Nanobody variants against the Staufen DRBM domain

The target is the DRBM domain of the double-stranded RNA-binding protein Staufen homolog from Aplysia californica.

Target sequence: TPMCLINELARFNKMSHQYTLVDEQGPAHKKTFYVKLKLGDEEYSASGESIKKAQHAAAAIALVETKC

Starting nanobody, numbered sequentially along the chain: QVQLVESGGGLVQPGGSLRLSCVASGFSFDDDPDGLMGWFRQAPGKEREGLSRITLAWGAMTSYSDSVKGRFTISRDNAKNTVYLQMNSLKPEDTAVYYCARLSSLSLTPRLADYWGQGTQVTVSS

Modelled complex:
Amino acid sequence: TPMCLINELARFNKMSHQYTLVDEQGPAHKKTFYVKLKLGDEEYSASGESIKKAQHAAAAIALVETKC
Amino acid sequence: QVQLVESGGGLVQPGGSLRLSCVASGFSFDDDPDGLMGWFRQAPGKEREGLSRITLAWGAMTSYSDSVKGRFTISRDNAKNTVYLQMNSLKPEDTAVYYCARLSSLSLTPRLADYWGQGTQVTVSS
């Protein structure tokens, strides 16, 4: 999974990584969740219809865009 | 059907540590992509106060109130369907009944909790 790959990439490069659930918006039955991933000095943000999907999306973006 | 059961409270001296546990039944942490659990406390004569929350899916994401940040650590073990609160550097003002809750929101507002445990007493006194 993208999150597993981010974990492995961080270990290989000896750098920190941390996900933060920063916001939720919308009515109770149709919430959008916002997650930020800090990967070393890089920062990536994504949203999703569940906390799990938002976290996955942030990891997926980081895998595409990371300088590592 | 959902039940939350706290344990690990007790009497401790100032500066001491305690670890609270909250075992959940009626749902599985691994099956809830929006899952959020939290810890709250209520001291005598005070309003129930939110302390910390943790997400249940994949890699845990945590948040803390300013009153406990740096002293308390929330964690979980999904295989045991359990959330923990490690409390260090305890002070007399930490004396309260501590509650585990399943949350419907990022907000640590008691009104937005779906389910509550019965609570466990923590007393910090010399």
């Amino acid at each position: 999974t993208p999150m597993c790959l981010i974990n492995e990439l961080a270990r290989f490069n000896k750098m920190s990584h941390q996900y933060t659930l920063v916001d939720e918006q919308g009515p109770a039955h149709k919430k959008t969740f916002y997650v930020k991933l800090k990967l070393g000095d890089e920062e990536y943000s994504a949203s999703g219809e569940s906390i799990k999907k938002a976290q996955h999306a942030a990891a997926a973006i980081a895998l595409v865009e990371t300088k590592c | 059907q959902v039940q939350l059961v706290e344990s690990g409270g007790g009497l401790v001296q100032p500066g001491g540590s305690l670890r609270l546990s909250c075992v959940a039944s009626g749902f599985s942490f691994d099956d809830d992509p929006d899952g959020l659990m939290g810890w709250f406390r209520q001291a005598p004569g005070k309003e129930r106060e939110g302390l910390s929350r943790i997400t249940l899916a994949w890699g845990a994401m945590t948040s803390y109130s300013d009153s406990v940040k740096g002293r308390f650590t929330i964690s979980r073990d999904n295989a045991k369907n359990t959330v923990y609160l490690q409390m260090n550097s305890l002070k007399p003002e930490d004396t309260a009944v501590y509650y585990c809750a399943r949350l419907s929101s990022l907000s640590l507002t008691p009104r937005l909790a779906d389910y509550w445990g019965q609570g466990t007493q923590v007393t910090v006194s010399s």

All structures and changes in binding described here are computed predictions, not laboratory measurements.

1. Q: What does D34S, in the binder's CDR1 loop, do? A: Predicted affinity decreases. Serine removes a negative charge, but neither version has a reliable placement on the target, so contacts cannot explain the result. The starting design remains the incumbent, the best so far and the basis for the next round.

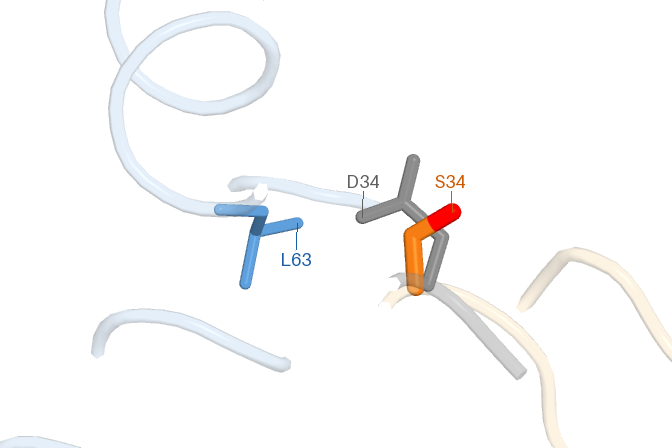
D34S near target Leu63, with the old binder laid onto the new pose, the old side chain gray, the new one orange and the target's residues blue. Each close-up shows one of several predicted models, with close polar atoms joined by dashes; the description keeps to bonds found in a majority of the models.

2. Q: How does P33M, next door in CDR1, fare? A: It is predicted to weaken binding and is dropped. Exchanging rigid proline for flexible, hydrophobic methionine leaves the binder's position uncertain.

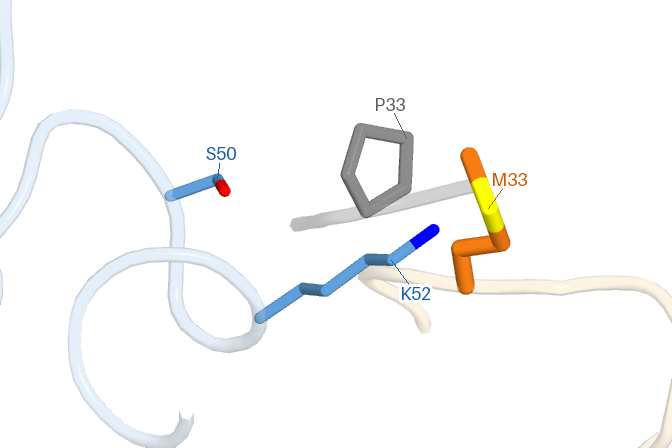
P33M, with target Ser50 and Lys52.

3. Q: What follows from S105R in CDR3? A: Predicted affinity falls, so Ser105 stays. A long, positive side chain replaces a small polar one, with no dependable interface to show why that hurts.

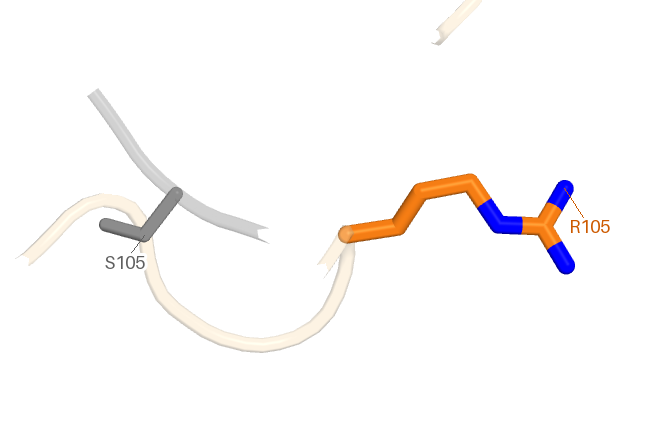
S105R, with the old binder laid onto the new pose and no target residue close enough to draw.

4. Q: What is the effect of T55I in CDR2? A: The replacement is predicted to destabilize the complex and is set aside. Isoleucine keeps threonine's branching and loses its hydroxyl, but the docking remains too uncertain to interpret.

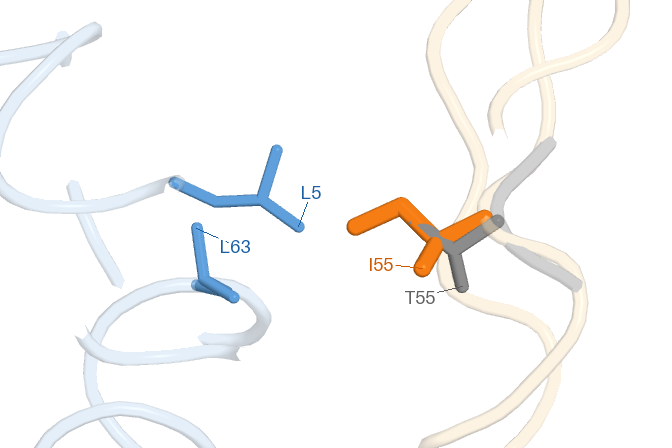
T55I near target Leu5 and Leu63, with the old binder laid onto the new pose.

5. Q: How does A57G in CDR2 compare with the incumbent? A: Predicted affinity decreases, and the starting design stands. Glycine removes a methyl group and frees the backbone; again, there are no trustworthy contacts to consult.

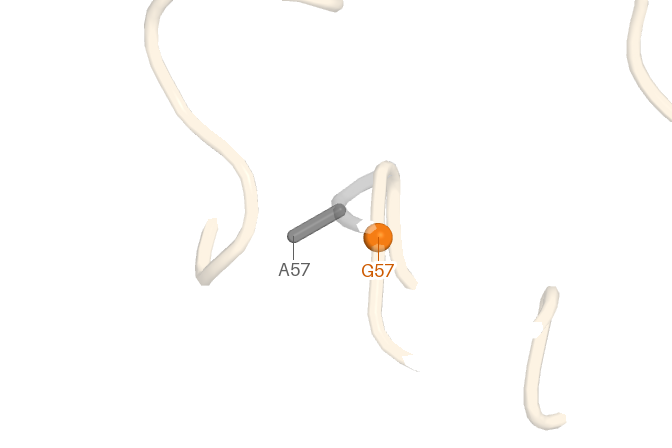
A57G, with the old binder laid onto the new pose and no target residue within drawing distance.

6. Q: What does P33D do in CDR1? A: Predicted affinity increases, making this variant the incumbent. The binder now takes a defined position, with Asp33 resting against target Lys52 and their backbones sharing a hydrogen bond. Aspartate offers the backbone NH that proline lacks, but so does methionine in round 2. Its negative charge near the lysine may therefore matter, although no salt bridge is seen.

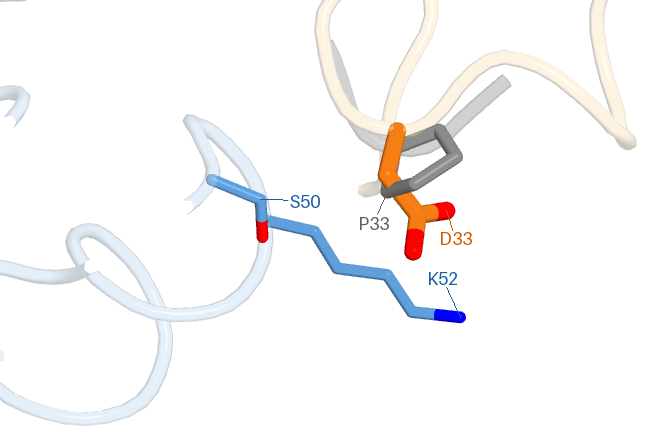
P33D, with target Ser50 and Lys52.

7. Q: What happens with L106P in CDR3? A: Predicted affinity falls sharply, so Leu106 is retained. The leucine lies against target Leu21, Asp23, Glu24 and Phe33, and its backbone hydrogen-bonds to Glu24. With proline the binder has no reliable placement, plausibly because the ring covers less of these strands and constrains the backbone.

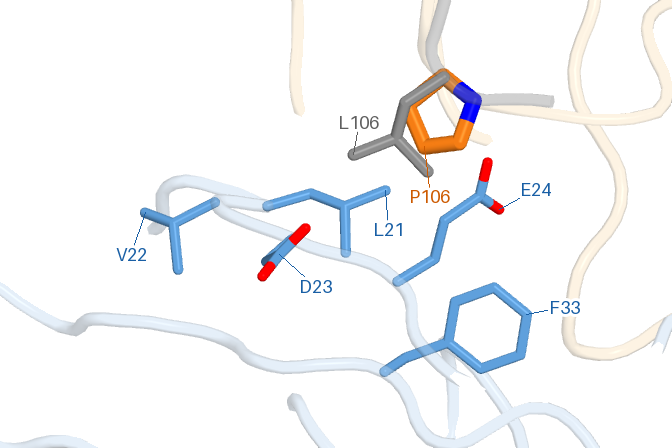
L106P laid onto the earlier pose, with target Leu21, Val22, Asp23, Glu24 and Phe33.

8. Q: How does S105H in CDR3 fare? A: It is predicted to weaken binding greatly and is discarded. Binder Ser105 hydrogen-bonds to target Glu24, whereas the histidine variant has no settled docking. A small hydroxyl probably reaches that carboxylate where a ring fits poorly.

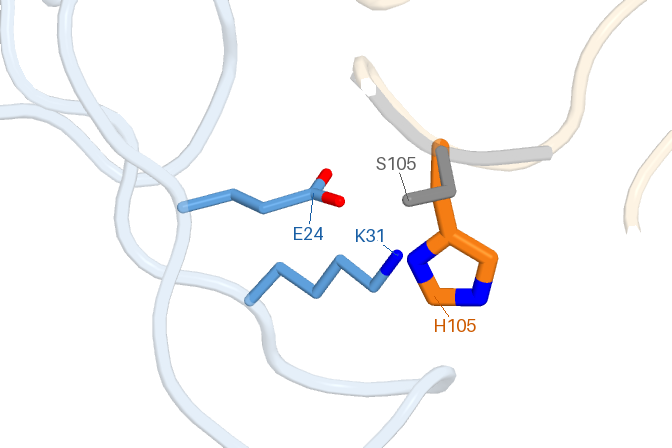
S105H laid onto the earlier pose, with target Glu24 and Lys31.

9. Q: What comes of L36F in CDR1? A: Predicted affinity decreases steeply, and Leu36 stays. The leucine meets Ile51 on a target helix; with phenylalanine the binder's position becomes uncertain. Both are hydrophobic, which suggests that size or shape is the difficulty.

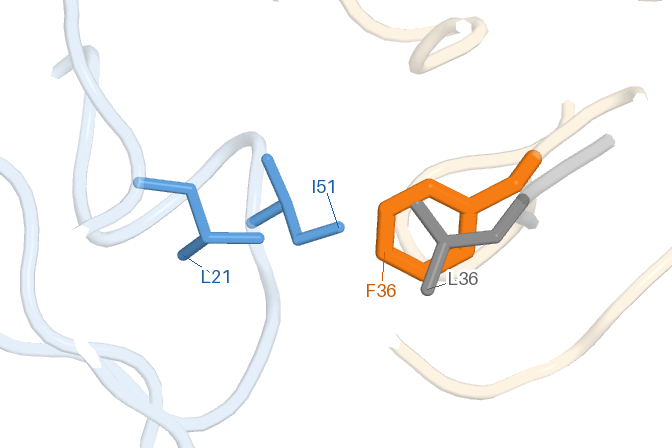
L36F, with target Leu21 and Ile51.

10. Q: What does M61Y do in CDR2? A: It is predicted to destabilize the complex severely and is dropped. Binder Met61 nestles among target strand residues Tyr19, Thr20, Leu21 and Val35 and helical Gln55. Tyrosine leaves no dependable interface, perhaps because a rigid ring cannot follow this surface as methionine does.

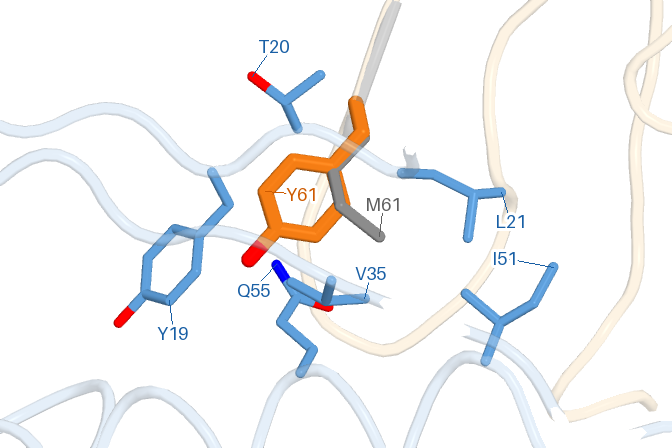
M61Y laid onto the earlier pose, with target Tyr19, Thr20, Leu21, Val35, Ile51 and Gln55.

11. Q: What about M61Q at the same position? A: Predicted affinity falls sharply, leaving Met61 in place. Glutamine is flexible and similar in length, yet methionine's broad contact gives way to uncertain docking. Taken with round 10, this suggests that the site needs a side chain both pliable and nonpolar.

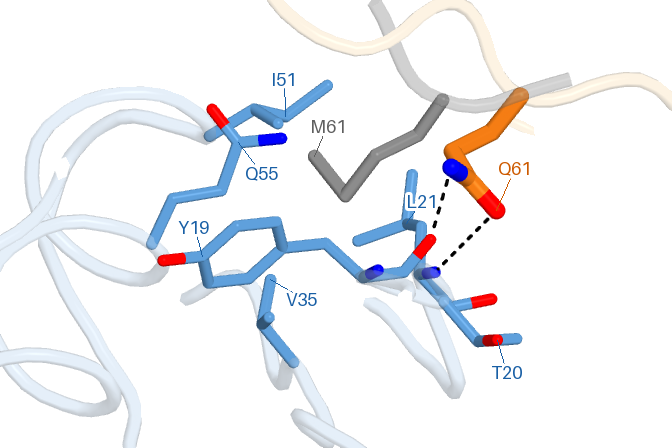
M61Q, with target Tyr19, Thr20, Leu21, Val35, Ile51 and Gln55.

12. Q: How does A57L in CDR2 fare? A: It is predicted to weaken binding greatly, so the incumbent holds. Binder Ala57 sits against target Lys52, while the leucine variant cannot be placed reliably. The space may admit little more than a methyl group.

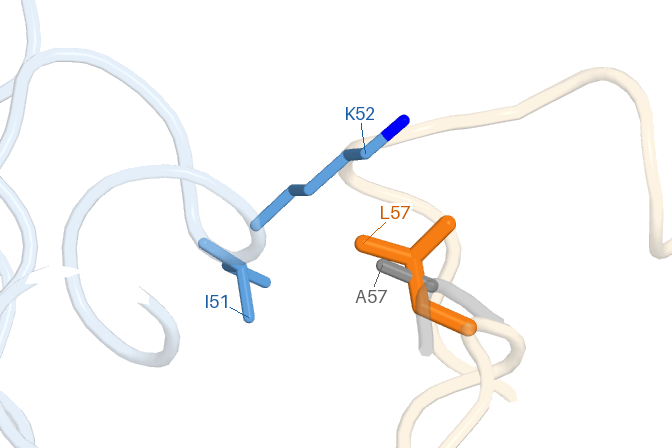
A57L, with target Ile51 and Lys52.

13. Q: What is the effect of G59D in CDR2? A: Predicted affinity is essentially unchanged, and Gly59 is kept. Either residue hydrogen-bonds through its backbone to target Gln55. In the variant, binder Trp58 also gains contact with Gln55 and a hydrogen bond to the backbone of target Lys52, but these additions bring no net benefit.

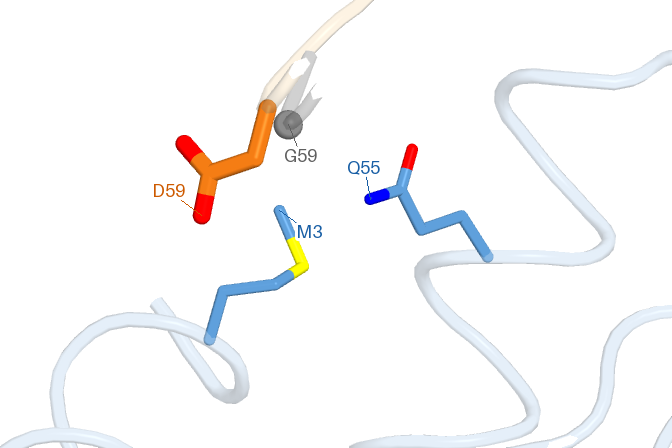
G59D, with target Met3 and Gln55.

14. Q: What follows from W58G in CDR2? A: Predicted affinity rises sharply, and this variant becomes the incumbent. Binder Trp58 leans on the target's helical Met3 and Lys52, whereas glycine only grazes target Gln55. The contacts alone do not explain the gain. Removing the bulky ring may relieve crowding or let the loop turn more comfortably.

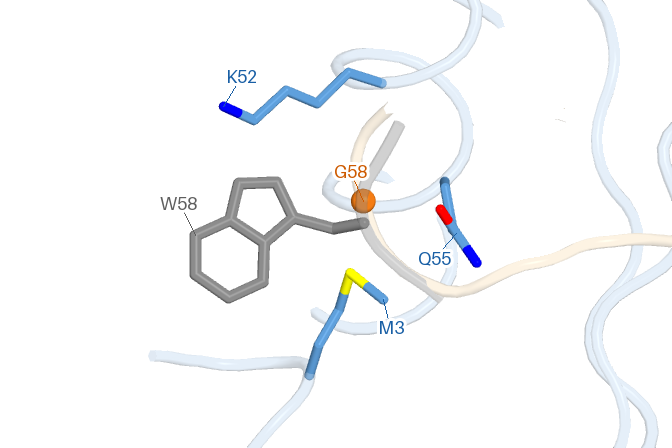
W58G, with target Met3, Lys52 and Gln55.

15. Q: What does G59N do beside the binder's new Gly58? A: Predicted affinity decreases, so Gly59 stays. Asparagine preserves the backbone hydrogen bond to target Gln55 and adds contact with target Met3 and Tyr19, which leaves the loss unexplained. Since aspartate is tolerated beside Trp58, any preference for glycine may depend on the neighbor or on the particular replacement.

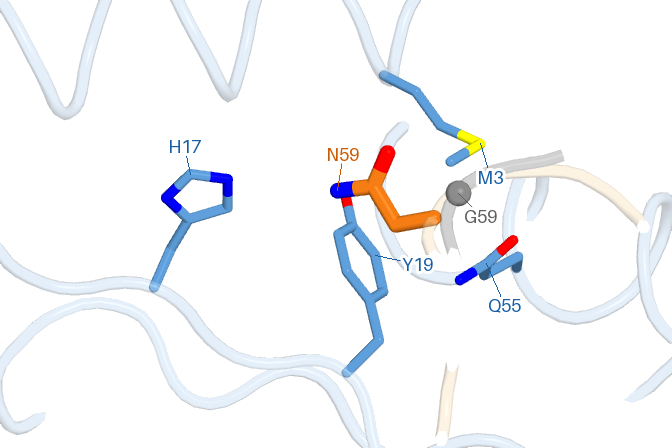
G59N, with target Met3, His17, Tyr19 and Gln55.

16. Q: How does L36V in CDR1 fare? A: It is predicted to destabilize the complex greatly and is rejected. Binder Leu36 touches target Ile51, but with shorter valine the docking becomes uncertain. Alongside the phenylalanine result, this suggests that leucine's reach and shape suit the spot.

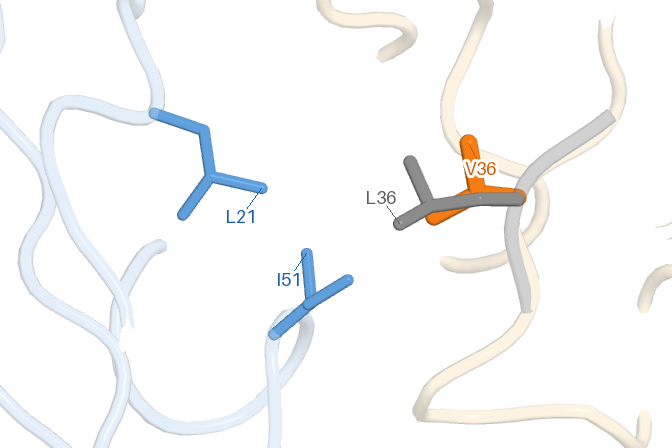
L36V, with target Leu21 and Ile51.

17. Q: What does D34S do in the current incumbent's CDR1? A: It is predicted to strengthen binding and is carried forward. Like aspartate, serine touches target Phe33 and hydrogen-bonds to the backbone of target Ile51, but its other packing contact shifts from Ser50 to Ile51. A small, neutral side chain may suit these hydrophobic neighbors better. The same replacement loses in round 1, so its value depends on the rest of the binder.

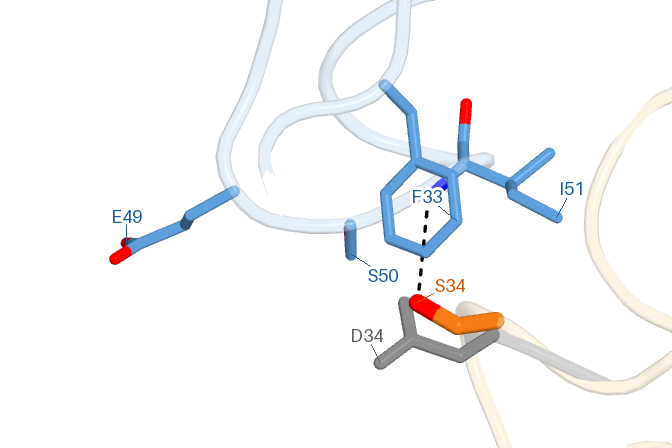
D34S, with target Phe33, Glu49, Ser50 and Ile51.

18. Q: What happens with D33G in CDR1? A: Predicted affinity falls steeply, and Asp33 remains. The aspartate rests on target Lys52, and its backbone hydrogen-bonds to those of target Ile51 and Lys52. Glycine could in principle make such bonds, yet the variant has no reliable placement. The aspartate side chain may help hold the loop in position.

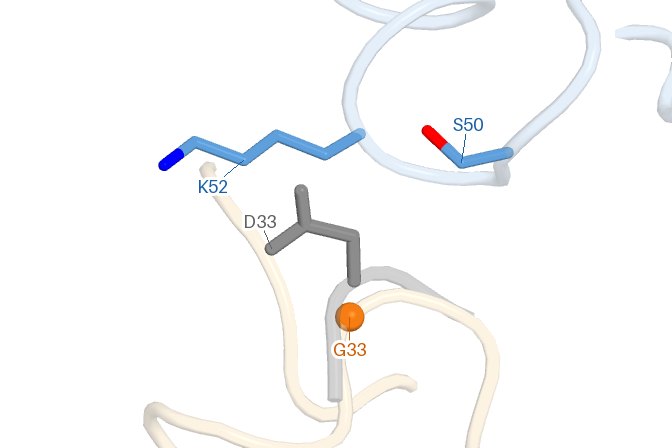
D33G laid onto the earlier pose, with target Ser50 and Lys52.

19. Q: What is the effect of R53Q in CDR2? A: It is predicted to weaken binding greatly, so Arg53 is kept. Arginine hydrogen-bonds to the backbone of target Leu21, while shorter glutamine makes no consistent target contact. Binder Ser34 also loses its hydrogen bond and packing with target Ile51, and binder Leu106 loses touch with target Phe33. Arg53 thus appears to help seat the other loops.

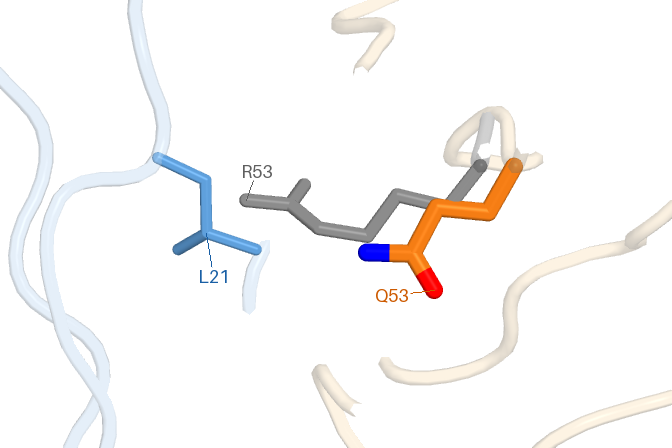
R53Q, with target Leu21.

The best design overall carries P33D, D34S and W58G. Its interface is modelled with confidence, and its predicted affinity is far above that of the start.

Final sequence: QVQLVESGGGLVQPGGSLRLSCVASGFSFDDDDSGLMGWFRQAPGKEREGLSRITLAGGAMTSYSDSVKGRFTISRDNAKNTVYLQMNSLKPEDTAVYYCARLSSLSLTPRLADYWGQGTQVTVSS

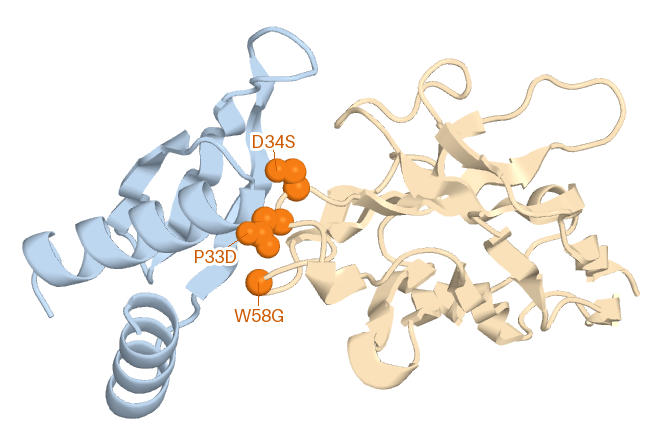
The whole final complex, with the target pale blue, the binder pale orange and side chains that differ from the start as orange spheres.

The predictions favor a binder that spans the target's strands and the helix bearing Ile51, Lys52 and Gln55. In CDR1, they favor aspartate at 33 against target Lys52, a small, neutral hydrogen-bonding residue at 34, and leucine at 36 against target Ile51.

In CDR2, they favor a long arginine at 53 to reach the backbone of target Leu21, and flexible, nonpolar methionine at 61 between strands and helix. Compact Thr55 and Ala57 meet target Ile51 and Lys52 respectively, while glycines suit 58 and 59 near target Gln55. In CDR3, the Ser104 backbone bonds to target Lys31, small, polar Ser105 bonds to target Glu24, and hydrophobic Leu106 covers the strands around target Leu21 and Phe33.

The predictions argue against aromatic rings at binder positions 36, 58, 61 and 105, extra bulk at 57, shorter side chains at 33, 36 and 53, a polar amide at 61, and proline at 33 or 106. Around 58 and 59, more contact with the target is no assurance of higher predicted affinity.